User: The target is a bacterial hemerythrin-like domain-containing protein, and the binder is a nanobody.

Target sequence: MDITQLILDDHHEQRRMFAILEQIDPSETEALGAVWARLAAFLEIHAEAEERFFYPALLRKGRGEGGRDDAADETRDAIKDHNELRQAVAAVADFHVGTDEWFAAIAKANEANGDHMAEEEREGLTDFRRTASLALREKLAVQFVAFEAQHYRGVKPVDKDPEAYVEAHQG

Starting nanobody: QVQLQESGGGLVQAGGSLRLSCAASGNPEAFKNIGWYRQAPGKEREFVAAILSGGFTLYADSVKGRFTISRDNAKNTVYLQMNSLKPEDTAVYYCASKKKKYWGQGTQVTVSS

Here is the predicted structure of the unmutated complex.
């Protein structure tokens, strides 16, 4: 069980859940609200789990090798992306479910999440598979899945400063 | 007890610009979440743009890149800058508070070809 595969599986499920919202008739406000509540919690839990387990490990593996700051750059970008996603998810609550403005807010969250996932899949996940041992990826996978299970109802969304985050976890 | 007042509507040539204003009075909290909506004759009222607490902005696809929503906290006023106007933008424009609880009276925008 590899943390990079768990992250990919979460990404596939998130894409599927956004697609489900697009297929539900706008008048089905109870169903739309329920699916969105589950997806919003999942997005927030997933971002927090990455910030607790994946990105700190990516930063440690990138230190001292080659003198490059690629892991720090990837992490700063990811924290910025997670903050943008949290803001987009929070904005959905300001609109009545099923209205045009509600769907516009959903689409903005989908775009923010999709852009982040694509970059992470191309860069951070690939880099971690090359630089981290299978044993480390398996250890992190257990921690990642346990965190998601323990918080399955959601986490309090908290934006993090990208520079401060990198500084705190590079060591 | 919240009042919203639109202004700045008028007649403009296609490709032109207008700036609409939404002034809020009564409860300052009503000003933090303001949306713009529009209604053309014979059509349903549709969403245009919103500005939320913290400055988060949202636009309908039909106006992205042409319209910009902004807020002046000192004046309790939200602006809708409308550029590259098209005849299809012709409508009565309304501002509304959070969850569309309070509405302004509307301001007419007419875009001639």
């Amino acid at each position: 069980m590899d943390i990079t595969q768990l992250i990919l599986d979460d990404h596939h499920e998130q894409r599927r859940m956004f697609a489900i919202l697009e297929q539900i008739d706008p008048s089905e406000t109870e169903a739309l609200g329920a699916v969105w509540a589950r997806l919003a919690a999942f997005l927030e839990i997933h971002a927090e789990a990455e910030e607790r387990f994946f990105y700190p490990a990516l930063l440690r593996k990138g230190r001292g090798e080659g003198g490059r700051d690629d892991a720090a750059d990837e992490t700063r970008d990811a924290i910025k992306d997670h903050n943008e996603l949290r803001q987009a998810v929070a904005a959905v609550a300001d609109f009545h479910v099923g209205t045009d403005e509600w769907f516009a807010a959903i689409a903005k969250a989908n775009e923010a999440n999709g852009d982040h996932m694509a970059e992470e899949e191309r860069e951070g996940l690939t880099d971690f598979r090359r630089t981290a041992s299978l044993a480390l990826r398996e250890k992190l996978a257990v921690q990642f899945v346990a965190f998601e299970a323990q918080h399955y109802r959601g986490v309090k969304p908290v934006d993090k400063d990208p520079e401060a985050y990198v500084e705190a976890h590079q060591g | 007890q919240v009042q919203l007042q639109e202004s700045g509507g008028g007649l403009v040539q296609a490709g032109g610009s207008l700036r609409l204003s939404c002034a809020a009075s009564g409860n300052p909290e009503a000003f933090k979440n303001i949306g713009w909506y529009r209604q053309a004759p014979g059509k349903e009222r549709e969403f245009v743009a919103a500005i939320l607490s913290g400055g988060f902005t949202l636009y309908a696809d039909s106006v992205k890149g042409r319209f910009t929503i902004s807020r002046d906290n000192a004046k309790n006023t939200v602006y809708l800058q409308m550029n590259s106007l098209k005849p299809e933008d012709t409508a009565v424009y309304y501002c509304a508070s959070k969850k569309k609880k309070y509405w302004g009276q509307g301001t007419q925008v007419t875009v001639s070809s």

Where is the site?

Expert: It spans two helical stretches of the target and the loop between them, which carries F95 and H96. The binder's CDR2 covers target A91, F95 and K108, its CDR3 meets D94 and H96, and framework Y37 and F47 join CDR3 K100 at target E101. Numbering runs sequentially along each chain, without an antibody scheme. All structures and binding effects here come from computation, not measurement.

User: What happens with binder changes L52K and T57Y in CDR2?

Expert: The modelled interaction gets much weaker. L52 packs against target A91, D94 and F95, while T57 only grazes K108. The candidate has no reliable pose. Lysine may dislike that largely nonpolar patch, but either change could be responsible.

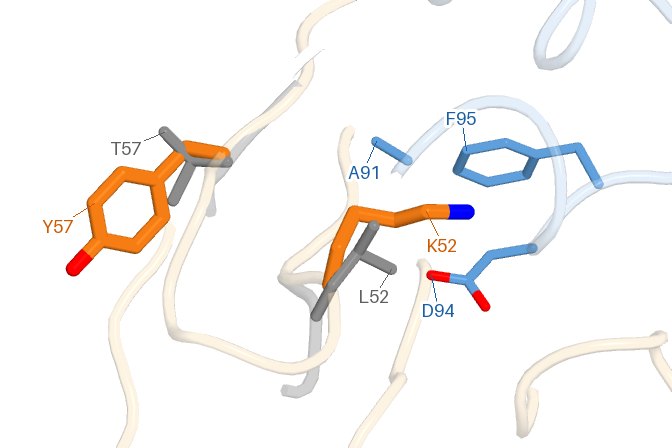
L52K and T57Y overlaid on the earlier pose near target A91, D94 and F95, with old side chains gray, new ones orange and target residues blue. Each close-up shows one of several predicted models, with close polar atoms joined by dashes; some don't hold up in repeat predictions, and the text doesn't count them.

User: And L52S with L58V?

Expert: This candidate is far inferior by the score. Binder L58, also in CDR2, lies against target F95, A104, A105 and K108. Shortening both leucines plausibly strips too much cover from F95, though no dependable pose emerges to confirm that.

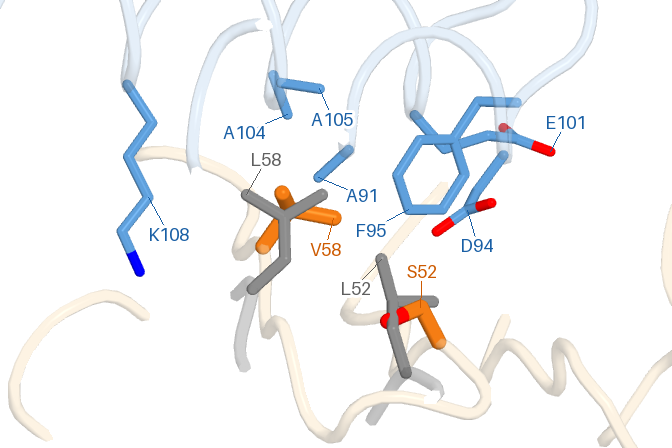
L52S and L58V near target A91, F95, A104 and K108.

User: What about L58Y with K99N in CDR3?

Expert: Predicted binding weakens sharply. Binder K99 lies along target D94, F95 and H96, with a backbone hydrogen bond to H96. Asparagine lacks its reach and charge, and tyrosine may crowd the space L58 fills. With the pose uncertain, both remain guesses.

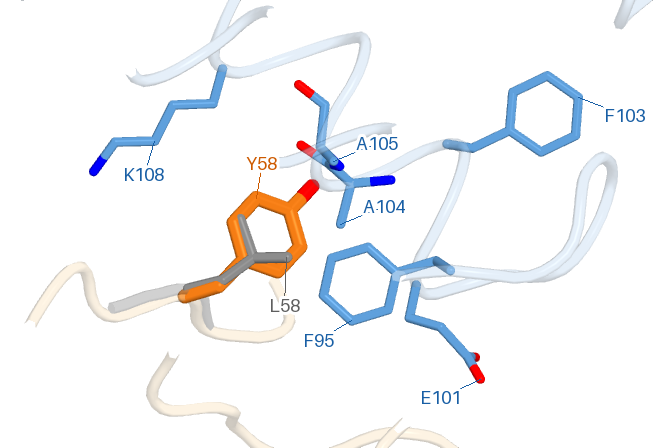
L58Y overlaid on the earlier pose among target F95, A104, A105 and K108.

User: How do A50S and L52E fare?

Expert: They score far below the start, which remains the working design. Both CDR2 residues originally touch target F95. The candidate cannot be placed confidently, but polar groups beside that ring, and an acid near target D94, are plausible liabilities.

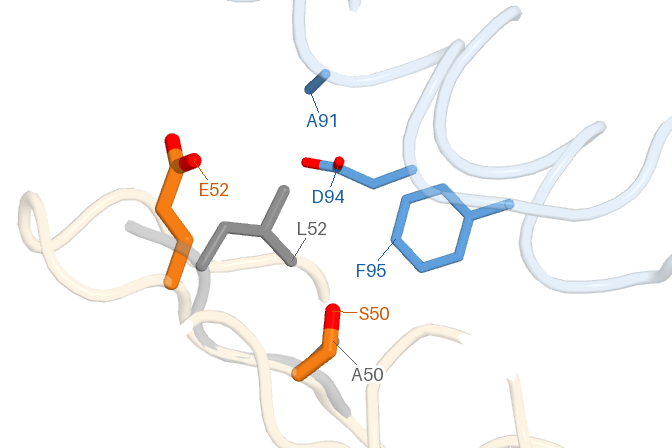
A50S and L52E overlaid on the earlier pose by target A91, D94 and F95.

User: What do A30I in CDR1 and K98V in CDR3 do?

Expert: The modelled interaction gets stronger, and this becomes the working design. Position 98 trades a salt bridge with target D94 for packing on F95. Binder K99 gains a hydrogen bond to the target A93 backbone and stops packing on H96. Neither residue at 30 makes steady contact, so added cover for F95 is the likelier explanation, although K98V is not tested alone.

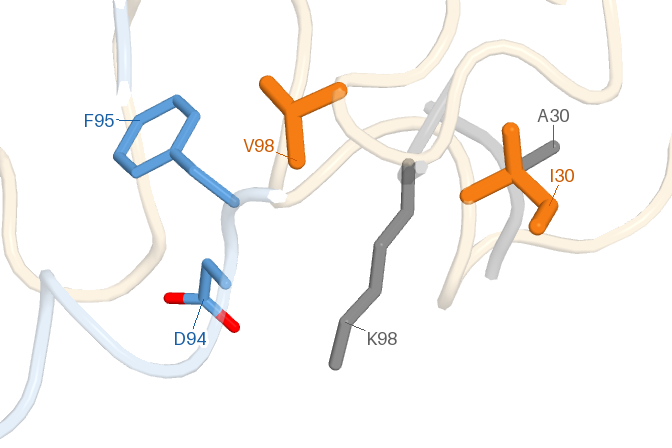
A30I and K98V, with target D94 and F95.

User: And L52I with F56L, both in CDR2?

Expert: That is inferior by the score. Isoleucine keeps only target F95, losing A91 and D94. Binder F56 spreads across target Q87, A88, A91 and K108, whereas leucine reaches only K108. Less grip on the helix around A91 probably accounts for the drop.

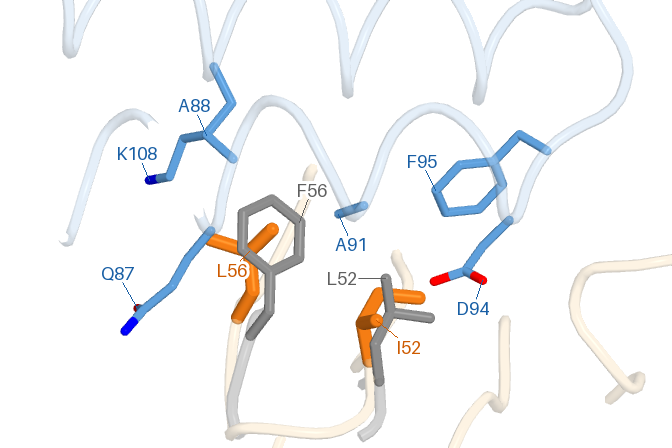
L52I and F56L beside target Q87, A88, A91, F95 and K108.

User: Suppose F56L comes with K99M.

Expert: The modelled interaction becomes much weaker, and the pose is unresolved. Methionine resembles lysine in length but lacks the amine to bond with the target A93 backbone or attract D94. That may compound the loss of the ring at 56.

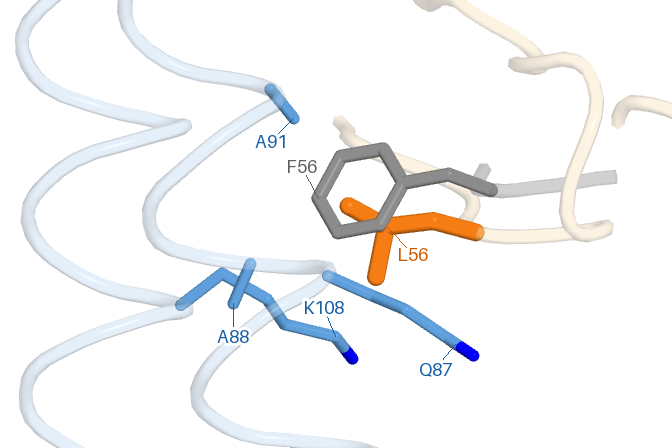
F56L near target Q87, A88, A91 and K108.

User: How about L52A and F56V?

Expert: The pair is superior by the score and joins the working design. A52 touches only target F95, while V56 retains Q87, A91 and K108. Binder S53 now hydrogen-bonds to target D94 through both backbone and side chain, and K99 takes over F95 packing from V98. The smaller side chains may let CDR2 settle closer to D94.

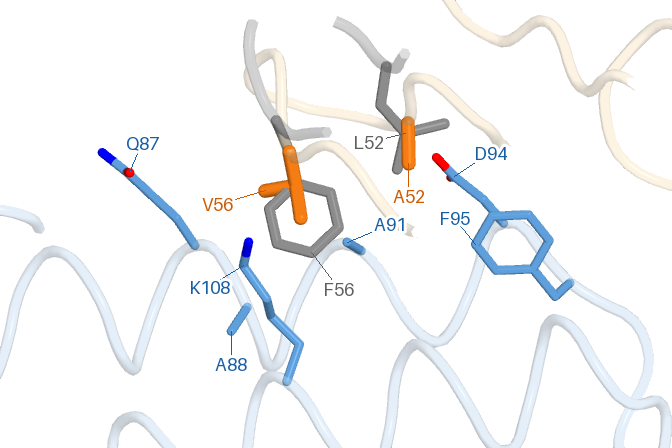
L52A and F56V facing target Q87, A91, D94, F95 and K108.

User: What comes of A50L and K99D?

Expert: Predicted binding is far weaker, and the nanobody adopts a different pose. L50 now meets target A146 and A149 instead of F95, and D99 meets L6 instead of D94, F95 and H96. Extra bulk at 50 or repulsion between D99 and target D94 could disfavor the original site.

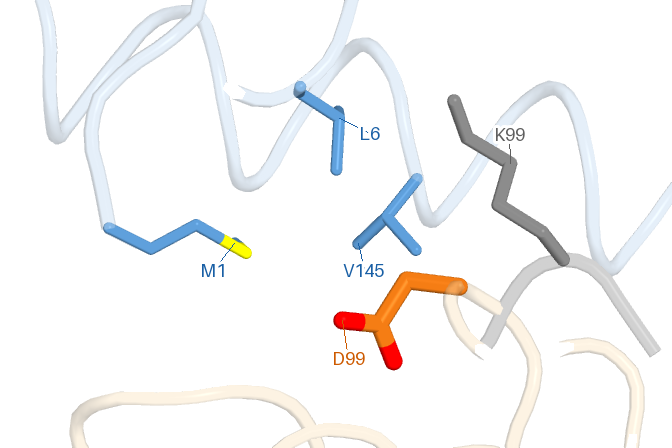
K99D near target M1, L6 and V145, with the old binder overlaid on the new pose.

User: And N33K in CDR1 with A52N?

Expert: By the score, this is much inferior. Binder N33 only brushes target D94, and A52 rests on F95. Lysine might seem a natural partner for D94, but no trustworthy pose appears. A larger, polar residue beside F95 may be the obstacle.

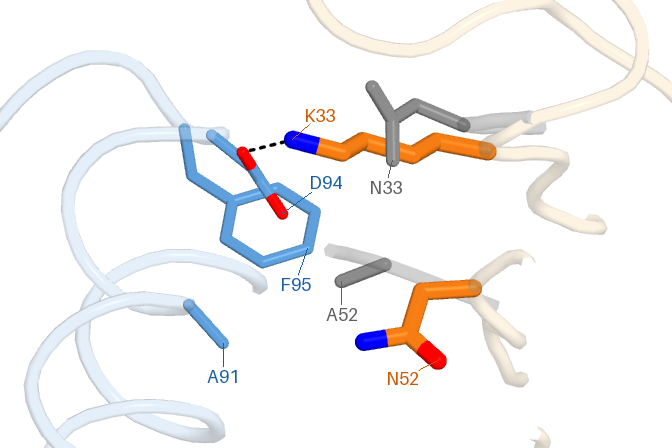
N33K and A52N near target A91, D94 and F95.

User: What about A52V and V56Q?

Expert: The modelled interaction weakens greatly, with no convincing placement. Valine adds a branch beside target F95, and glutamine puts a flexible polar group where V56 meets Q87, A91 and K108. Either could disturb the fit of CDR2.

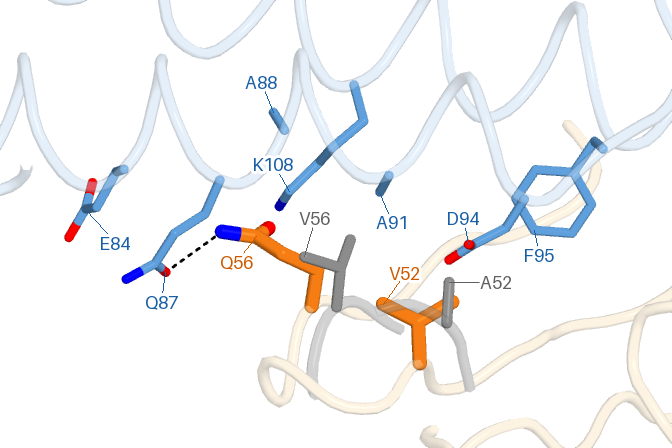
A52V and V56Q near target Q87, A91, F95 and K108.

User: How do S53R in CDR2 and K101D in CDR3 compare?

Expert: They strengthen the modelled interaction, and both are carried forward. R53 keeps the backbone hydrogen bond to target D94, replaces serine's side-chain bond with a salt bridge, and packs along A90, A91 and D94. Binder V98 regains F95, while K99 stops packing on F95 and H96. Position 101 makes no steady contact before or after, so arginine's reach and charge are the apparent, though unproven, cause.

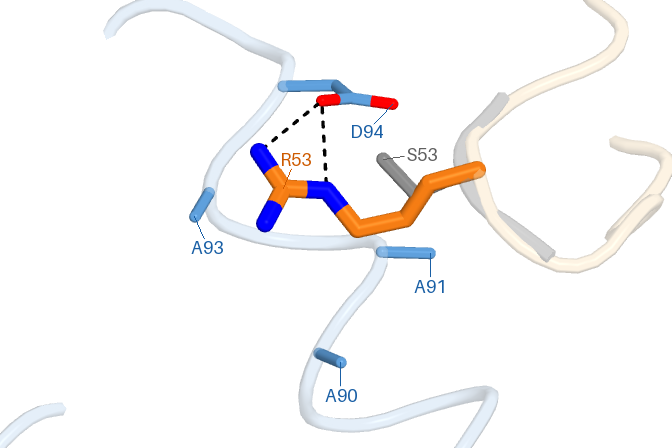
S53R beside target A90, A91, A93 and D94.

User: What happens with L58H and Y59F in CDR2?

Expert: The candidate scores far below the working design and has no reliable pose. Binder Y59 makes only glancing contact with target A104. Suspicion therefore falls more on histidine, a polar ring replacing the leucine between target F95 and K108.

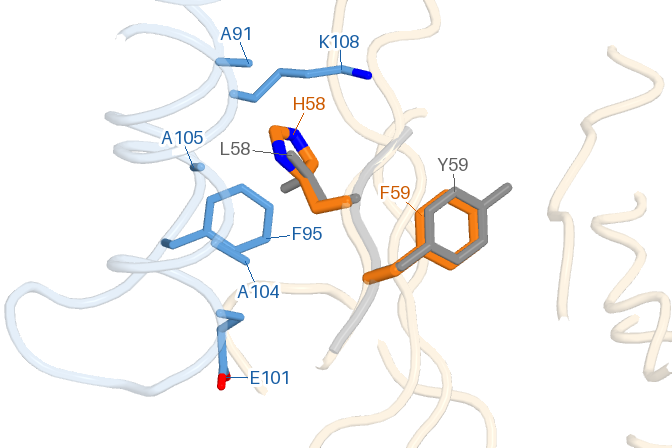
L58H and Y59F near target F95, A104, A105 and K108.

User: And A50W with R53E?

Expert: Predicted binding drops steeply. E53 loses all of arginine's steady contacts, as might be expected of an acid facing target D94. W50 keeps F95, adds A91 and hydrogen-bonds to D94, as does binder N33. However, A52 loses D94 and F95, and V56 loses A91, suggesting that part of CDR2 lifts away.

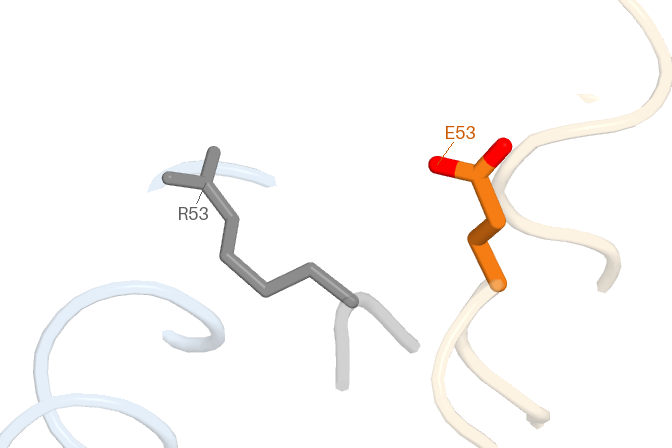
R53E, with the old binder overlaid on the new pose and no target residue close enough to draw.

User: What about L58Y with K99F?

Expert: The modelled interaction is much weaker, and the pose is again uncertain. Phenylalanine cannot supply lysine's side-chain bond to the target A93 backbone, and tyrosine may be too large beside A104 and A105. The pairing leaves their effects entangled.

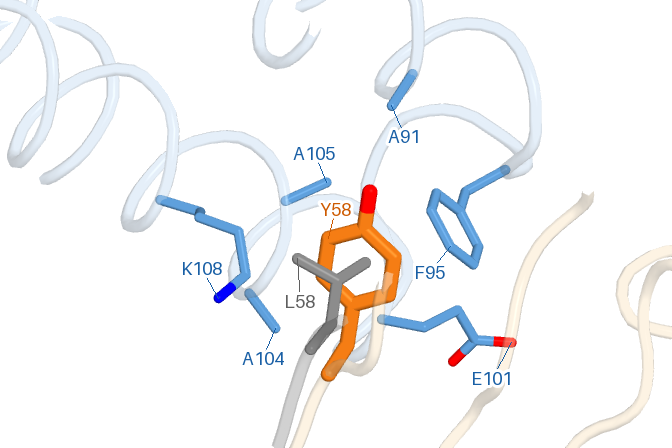
L58Y among target F95, A104, A105 and K108.

User: How do R53S and V98N do?

Expert: The score is essentially unchanged, so the working design stays. S53 gives up the salt bridge and packing but keeps two hydrogen bonds to target D94. N98 still packs on D94 and F95 and adds a hydrogen bond to D94, while binder A52 gains target A91. These gains may offset the loss of arginine.

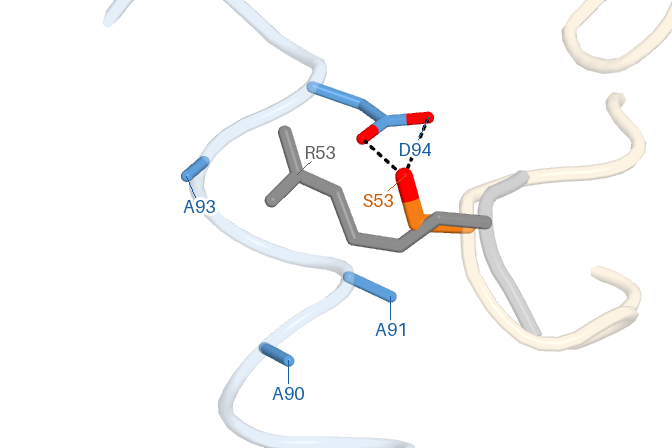
R53S beside target A90, A91, A93 and D94.

User: And T57I with L58F?

Expert: That is far inferior by the score. I57 keeps threonine's backbone hydrogen bond to target K108, and F58 retains leucine's partners while adding A91. The contacts do not explain the decline.

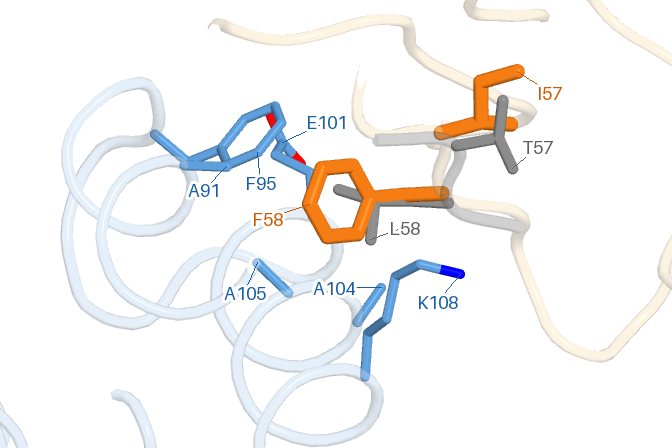
T57I and L58F by target A91, F95, A104, A105 and K108.

User: Which design comes out best overall?

Expert: The one carrying A30I, L52A, S53R, F56V, K98V and K101D. It is far superior to the start by the score, and its predicted interface is confident.

Final nanobody: QVQLQESGGGLVQAGGSLRLSCAASGNPEIFKNIGWYRQAPGKEREFVAAIARGGVTLYADSVKGRFTISRDNAKNTVYLQMNSLKPEDTAVYYCASVKKDYWGQGTQVTVSS

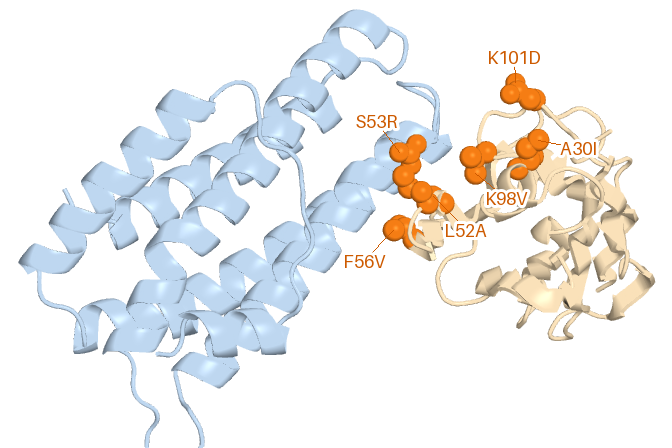
The whole final complex, with the target pale blue, the binder pale orange and side chains that differ from the start as orange spheres.

User: So what does this target want from a binder?

Expert: The predictions favor compact nonpolar side chains around target F95: alanine at binder 50 and 52, leucine at 58, and valine at 98, where asparagine also serves alongside S53. Valine at 56, paired with A52, covers target Q87, A91 and K108.

Target D94 favors a hydrogen-bonding partner at binder 53, either arginine or serine supported by N98. Binder K99 bonds to target A93 and H96, and the backbone at 57 bonds to K108. Y37, F47 and K100 hold target E101 in both the starting and final designs, though they are never varied.

The predictions disfavor candidates with acids near target D94, bulk at binder 50, polar residues at 52, or any tested replacement of L58 or K99. Because every change comes paired with another, these single-position preferences remain inferences.